# Antibody variants against a helical surface of a DUF1987 protein

The antibody Fv covered a largely helical surface of a DUF1987 domain-containing protein from Bacteroidota. The site comprised a helix bearing acidic and hydrophobic side chains, the loop that follows it, and part of a neighbouring helix. All structures and effects on binding were computed predictions about the interface, not measurements.

Target sequence: MEKLKIKETTKTPSVSFDPEHGLFEIRGKSIPENSSGFYGPLIQYVEKYAGNPAARTVLSVRFEFFNTSSSNRIHALFKRFERIFLADRDVLIRWYCENSDDNMRDAGRDFKAILQVPFEIVEVDEL

Starting design: VH: QVQLVQSGAEVKKPGASVKVSCKAFGYTLGGNIVHWVRQAPGQGLEWVGWISFNIGVTNYAQKFQGRVTMTRDTSISTAYMELSRLRSDDTAVYYCARQRESGMILDIWGQGTMVTVSS VL: DIQMTQSPSSVSASVGDRVTIACRASESISKYLNWYQQRPGKAPQLLIYAASNLHSGVPSRFSGSGSGTDFTLTINSLQPEDFATYYCQQGYSSRPTFGGGTKLEIK

This is the structural model for those sequences.
């Protein structure tokens, strides 16, 4: 399965998916005009990956901010990783937020509450 | 001392819409998912949907898809449920309830809002 | 959606009795089952979460057990304040569902 890389824009995050090593990263701003158009291919990619996942899968997300339409797509993406975990595979989602960013921390707590996959909120000085 | 306080009873005609509010008092921190659960007179509990309070993600029971909208205003710690195209079998007490942890554990409930739909 | 079936739909019992209420899920829900008590005219209140954990302030005469598809709620010395309706609810899926309820009445 080929690696997936997408460069960030002013409205969309960067993406770096490495299925061979089970390392998945998303970083930046998520305010796309078409959230289904941006996240749909990512969700499909993870669905294909789920057929033969690495021994350990780690998704790391570093959002500077995101809009409500992205929230629904991000949730759908997280649910695809959750399906891998529920099939008895080793999966972890890491949600990075800055120590001073109460809104992003609270958003991470909301996602953690609606997911069964291991979900770790990591507070850092800078993303 | 966490408390959910709901808006007052409503009487509506068939075809109208109703919007019920649920305001949180004495609680401030994340992981709040607000559920809406209804109970028709003499009947059991029926889950309507939930909204994640901080991120605004929603999930609705299939029978309410297209008729229910859940929203929130984070600045006043209030969640809302709007049900449109009301019918007489929508007559029920509508509860809001809080989930804090995974597992859909509803640990705090509002007092309920009676919605009566009659011609 | 996951269907939750409670039995019995009602039960009559005396103060001091031991009462058991059953809840069955249409598919495995692991231990993601919650129990609620609803007194007449009141909102439901959380009683037990994750099959067997008592919510804060719930008397020790209440207990829950089970995993997978079959769950039970037990009251080991029925008190007058325990006559109410009891609901199970699965929290396994993203669309939680409730059982039909069990009305507990005093003889």

Binder residues are marked HC (heavy chain) or LC (light chain), and unmarked residues belong to the target. Numbering is sequential along each chain.

Initially, the backbone of HC G31, HC N32 and HC residues 53–55 hydrogen-bonded to target D110. HC I33 lay against D110, A113 and I114, HC W50 against I114, and HC I55 against F66, A107, D110 and F111. HC Q99 and LC Y92 added hydrogen bonds to A113 and Q116, respectively.

## 1. HC I33→Y and HC V57→Q

Together, HC I33→Y in CDR-H1 and HC V57→Q in CDR-H2 were predicted to impair binding severely. The isoleucine had rested on the D110 helix, and the valine on S71 and H75. The mutant could not be placed reliably, so crowding by tyrosine and a polar mismatch from glutamine were only possibilities. The starting design remained the running best.

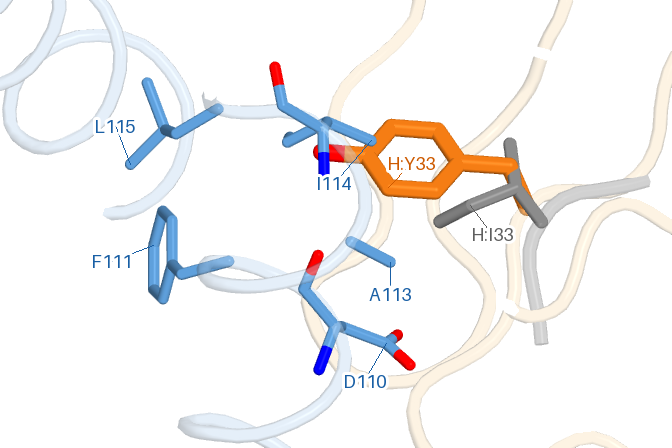
HC I33→Y is overlaid on the earlier pose near target D110, A113 and I114, with the old side chain gray, the new one orange and target residues blue. Throughout, dashed lines are the polar contacts of just the one model drawn; the description keeps to bonds found in a majority of the models.

## 2. HC S102→R

The CDR-H3 edit HC S102→R was predicted to improve binding. Serine had only grazed the target, whereas arginine hydrogen-bonded to the backbone of K112, L115, Q116 and V117 and lay along K112, A113 and Q116. Helix ends often expose carbonyl oxygens, which probably suited a long hydrogen-bond donor. This mutant became the running best.

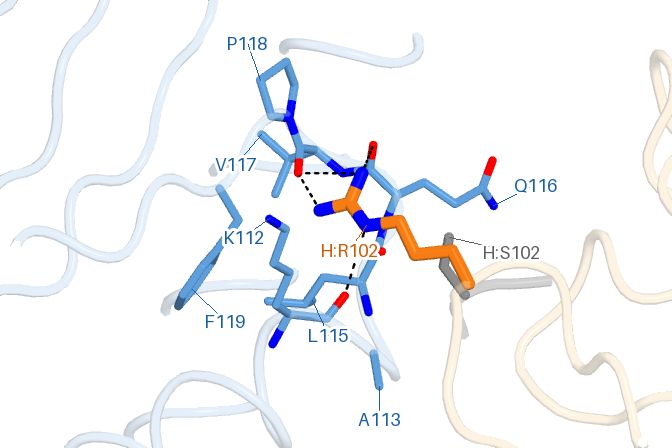
HC S102→R is shown with target K112, A113 and L115–F119.

## 3. HC N54→S and HC V57→I

Pairing HC N54→S with HC V57→I in CDR-H2 was predicted to improve binding. HC S54 kept the D106 contact and the backbone bond to D110 but no longer packed against the latter, which gained a hydrogen bond from HC S52. HC I57 reached F111 as well as S71 and H75. Either reduced crowding or added hydrophobic contact may have helped, and both edits were carried forward.

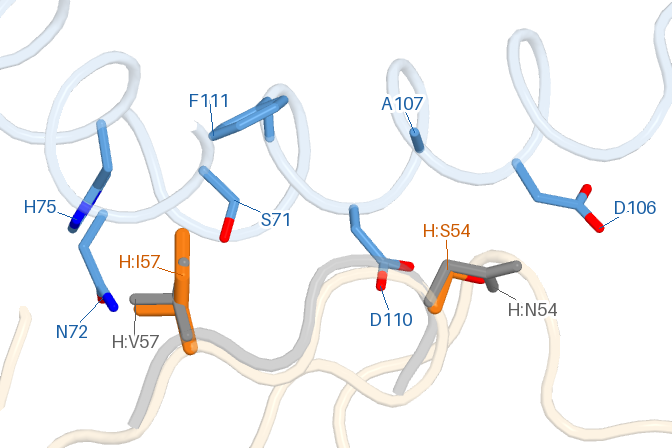
HC N54→S and HC V57→I appear with target S71, H75, D106, D110 and F111.

## 4. HC G30→R and HC S54→V

HC G30→R in CDR-H1, combined with HC S54→V, was predicted to impair binding. Where glycine had brushed D106, arginine formed a salt bridge to it and a hydrogen bond to N103. Valine added packing against A107 and D110. However, D110 lost its contacts with HC I33 and its hydrogen bond from HC S52, while HC I57 left S71. These losses apparently outweighed the gains, and neither edit was kept.

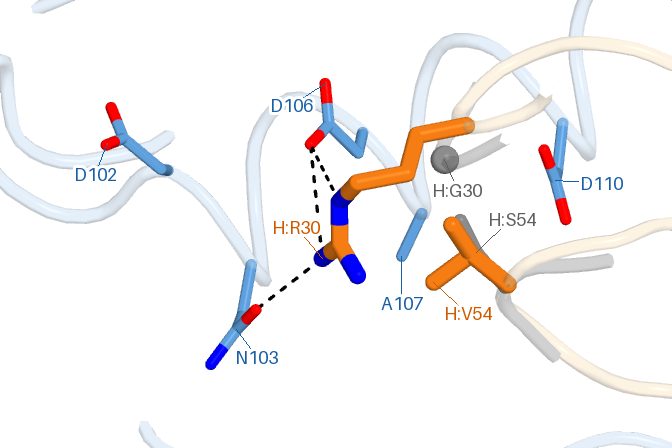
HC G30→R and HC S54→V are drawn with target N103, D106, A107 and D110.

## 5. HC S54→R and HC I57→Q

A large impairment of binding was predicted for HC S54→R with HC I57→Q. Arginine added a salt bridge to D106 and a hydrogen bond to N103. Glutamine bonded to N72 and H75 but lacked isoleucine's packing against S71 and F111. D110 again lost the HC I33 contact and HC S52 bond, suggesting that peripheral polar contacts could not replace a close central fit. The running best was unchanged.

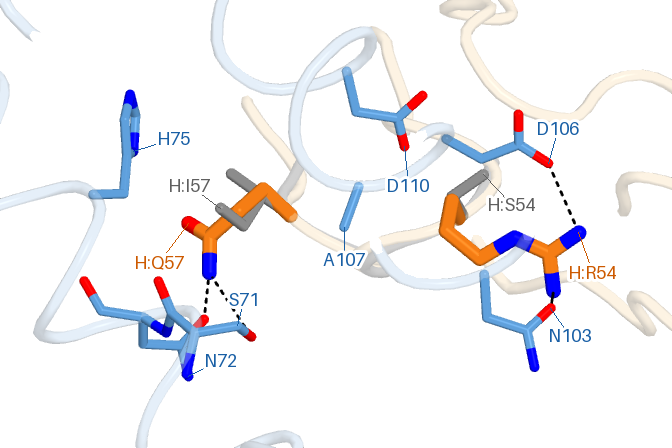
HC S54→R and HC I57→Q are shown with target N72, H75, N103, D106 and D110.

## 6. HC S52→A and LC K31→N

HC S52→A in CDR-H2 and LC K31→N in CDR-L1 were jointly predicted to improve binding. Alanine stayed against D110 without serine's hydrogen bond, so that bond seemed dispensable. LC position 31 made no consistent contact before or after. The contacts did not explain the gain, and neither edit was tested alone. Both entered the running best.

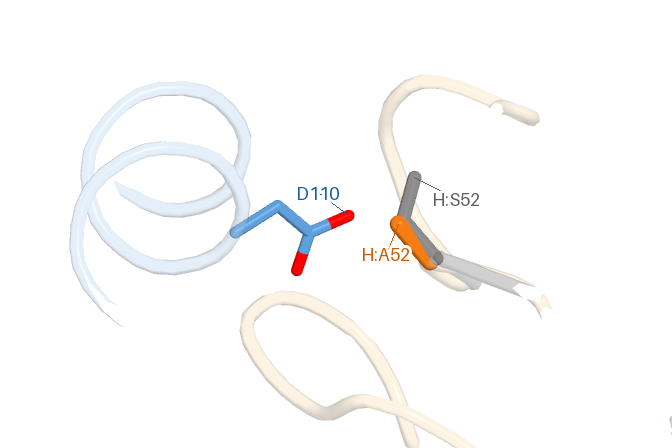
HC S52→A is shown beside target D110.

## 7. HC A52→N

On its own, HC A52→N was predicted to impair binding greatly. Alanine had sat directly against D110, and the mutant gave no dependable binding geometry. Since both serine and alanine had been accommodated, the larger amide probably lacked room. Alanine was retained.

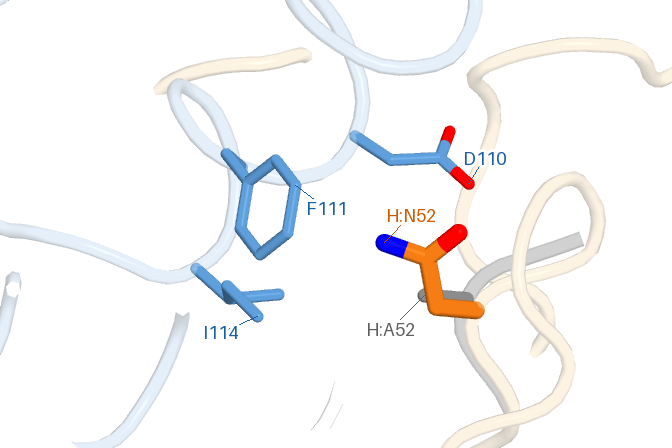
HC A52→N is overlaid on the earlier pose with target D110, F111 and I114.

## 8. HC R102→Q

HC R102→Q left predicted binding essentially unchanged. Glutamine preserved the hydrogen bonds to the backbone of K112, L115 and V117, although contact with A113 and Q116 was lost. Reach and hydrogen-bond donation therefore seemed more important than positive charge. The running best kept arginine.

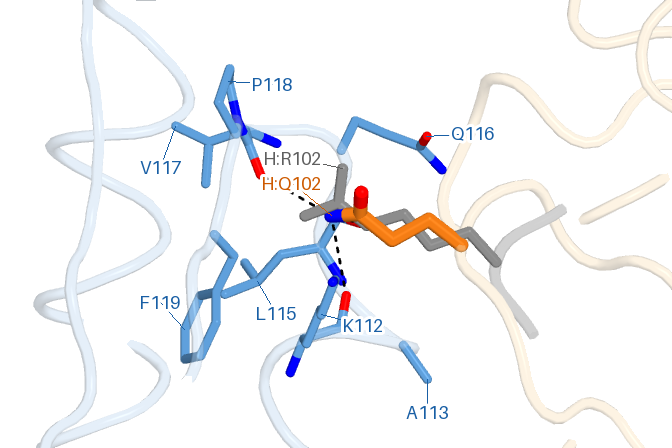
HC R102→Q appears with target K112, L115, Q116 and V117.

## 9. HC G30→Y and HC I55→M

Combining HC G30→Y with the CDR-H2 edit HC I55→M was predicted to impair binding sharply. Tyrosine made fuller contact with D106 than glycine had, and methionine met the same partners as isoleucine. The backbone bond from HC F53 to D110 disappeared, possibly reflecting a shifted loop. Both edits were dropped.

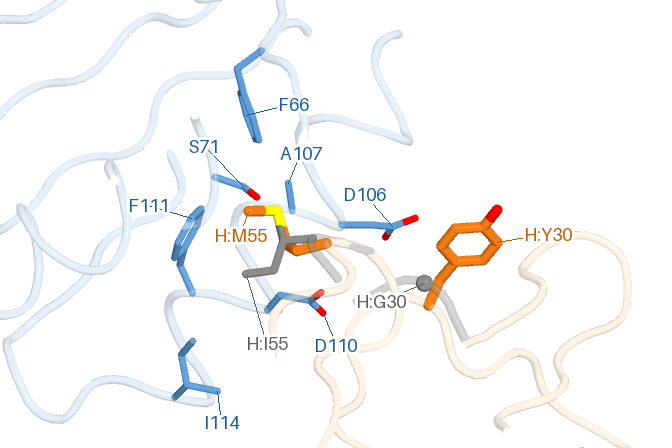
HC G30→Y and HC I55→M are drawn with target F66, D106, A107, D110 and F111.

## 10. HC I33→K and HC I55→N

For HC I33→K with HC I55→N, binding was predicted to be severely impaired. Both isoleucines had covered largely nonpolar surface, including A113 and I114 for the first and F66 and F111 for the second. No trustworthy pose emerged, but burying charged or polar groups there would probably be costly. The isoleucines stayed.

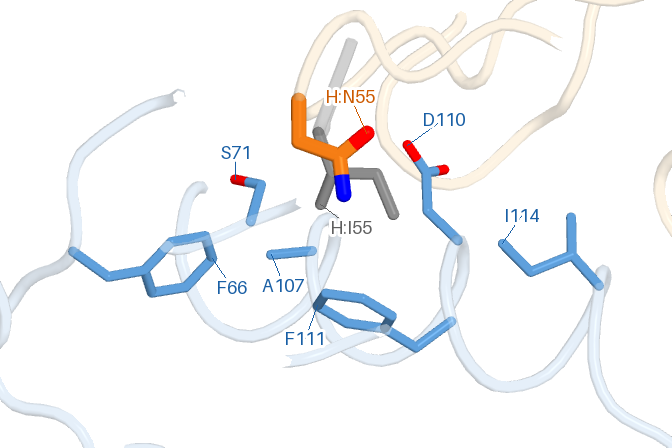
HC I55→N is overlaid on the earlier pose near target F66, A107, D110 and F111.

## 11. HC V34→I and HC I57→V

Little change in binding was predicted for HC V34→I in CDR-H1 together with HC I57→V. Neither residue at HC position 34 engaged the target consistently. HC V57 covered S71 and H75, as isoleucine did in the running best, and HC I55 gained a backbone bond to S71. Either branched side chain appeared adequate at HC position 57, and the edits were not adopted.

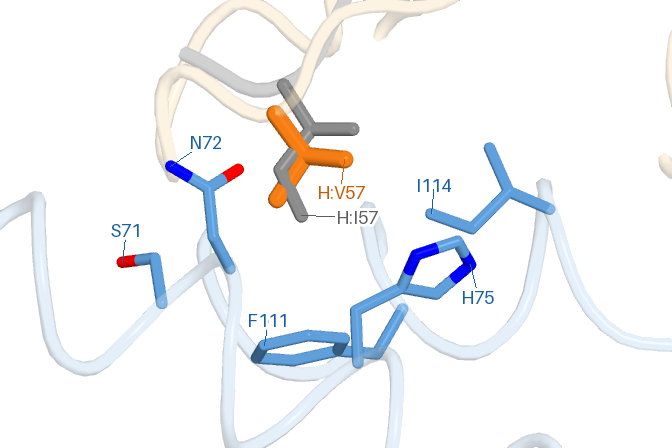
HC I57→V is shown with target S71, N72, H75 and F111.

## 12. HC R102→D

The single edit HC R102→D was predicted to impair binding heavily. Aspartate kept none of arginine's contacts, presumably because it is short and cannot donate hydrogen bonds to carbonyls. HC Q99 also lost its bond to A113 and HC I33 its contact with D110, although HC I57 reached I114. Arginine remained in the running best.

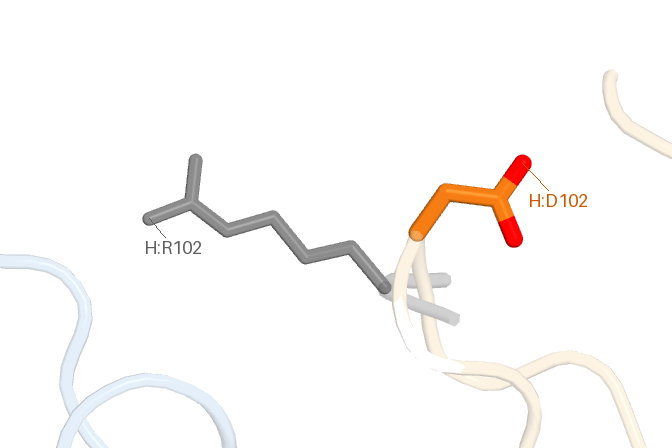
HC R102→D is shown with the old binder laid onto the new pose and no target residue near enough to draw.

## 13. HC I55→M

Alone, HC I55→M was predicted to impair binding. Packing against F66, A107, D110 and F111 and the backbone bond to D110 all persisted, so the contacts offered no explanation. Flexible methionine may have fitted less snugly than branched isoleucine. The larger loss in mutant 9 suggested that HC G30→Y had added a cost there. Isoleucine was kept.

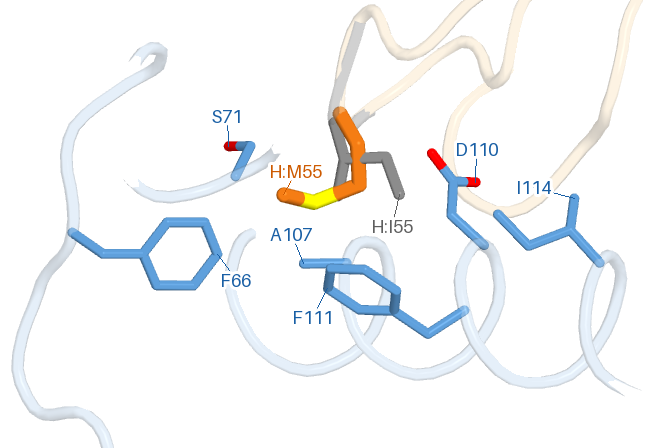
HC I55→M appears with target F66, A107, D110 and F111.

## 14. HC G31→D and HC I57→Q

HC G31→D in CDR-H1 plus HC I57→Q was predicted to impair binding drastically. Glycine's backbone had bonded to D110, and isoleucine had covered S71 and H75. The mutant's placement was too uncertain to assign contacts. Repulsion between aspartates was plausible, but every mutant with HC Q57 had fared badly, so the cause was unresolved. Neither edit was retained.

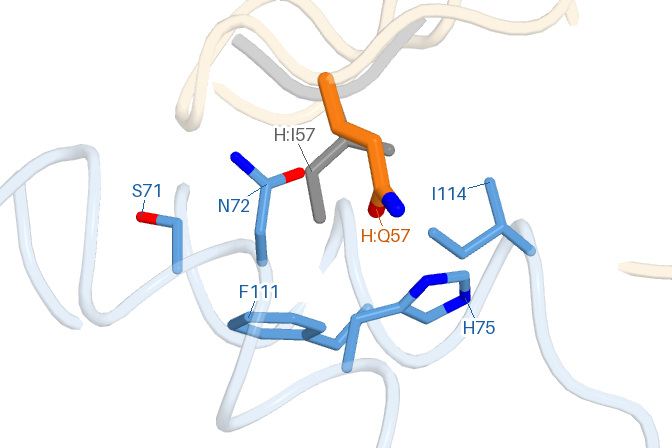
HC I57→Q is overlaid on the earlier pose near target S71, N72 and H75.

## 15. HC F53→H and HC Q99→D

With HC F53→H in CDR-H2 and HC Q99→D in CDR-H3, predicted binding was greatly impaired. HC H53 only skimmed D110, losing the backbone bond, and HC D99 lacked glutamine's bond to the A113 backbone. HC G31, HC N32 and HC I55 also lost their bonds to D110, although HC I55 gained one to S71. Disruption of this network by either edit or both probably caused the decline, and the running best stood.

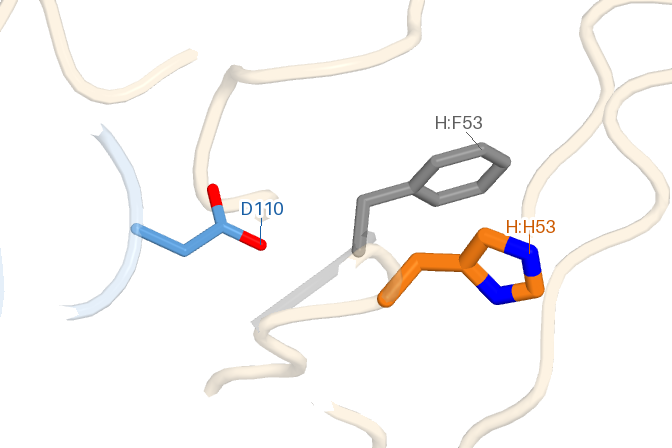
HC F53→H is drawn beside target D110.

## The overall best and the target's preferences

Mutant 6 was the overall best and was predicted, with a confidently modelled interface, to bind far better than the start. It carried HC S52→A, HC N54→S, HC V57→I, HC S102→R and LC K31→N.

Final design: VH: QVQLVQSGAEVKKPGASVKVSCKAFGYTLGGNIVHWVRQAPGQGLEWVGWIAFSIGITNYAQKFQGRVTMTRDTSISTAYMELSRLRSDDTAVYYCARQRERGMILDIWGQGTMVTVSS VL: DIQMTQSPSSVSASVGDRVTIACRASESISNYLNWYQQRPGKAPQLLIYAASNLHSGVPSRFSGSGSGTDFTLTINSLQPEDFATYYCQQGYSSRPTFGGGTKLEIK

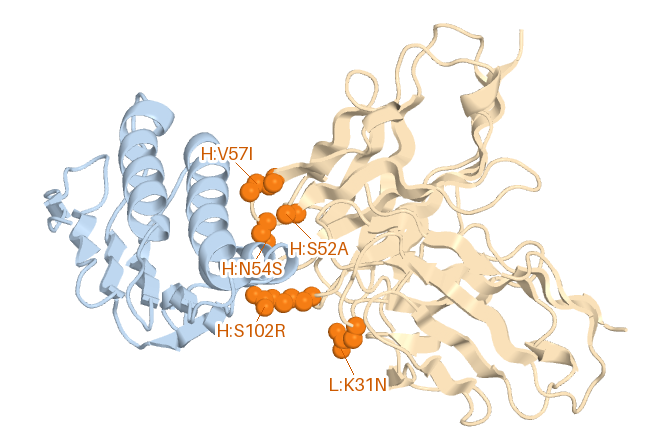
The whole final complex shows the target in pale blue, the binder in pale orange and side chains differing from the start as orange spheres.

The predictions favored a binder that surrounded target D110 with backbone hydrogen bonds from HC positions 31, 32 and 53–55, with small side chains at HC 52 and HC 54. Hydrophobic residues covered the adjacent surface: HC I33 and HC W50 at I114, HC I55 at F66 and F111, and isoleucine or valine at HC 57 against S71 and H75. At the helix end, long donors to the target backbone were preferred, namely glutamine at HC 99 and arginine or glutamine at HC 102, with LC Y92 alongside at Q116.

Single edits argued against asparagine at HC 52, methionine at HC 55 and aspartate at HC 102. Less directly, paired edits argued against bulk at HC 30 or HC 54, polar replacements at HC 33, 53, 55 or 57, and aspartate at HC 31 or HC 99. The predictions favored preserving the fit around D110 over adding salt bridges to D106.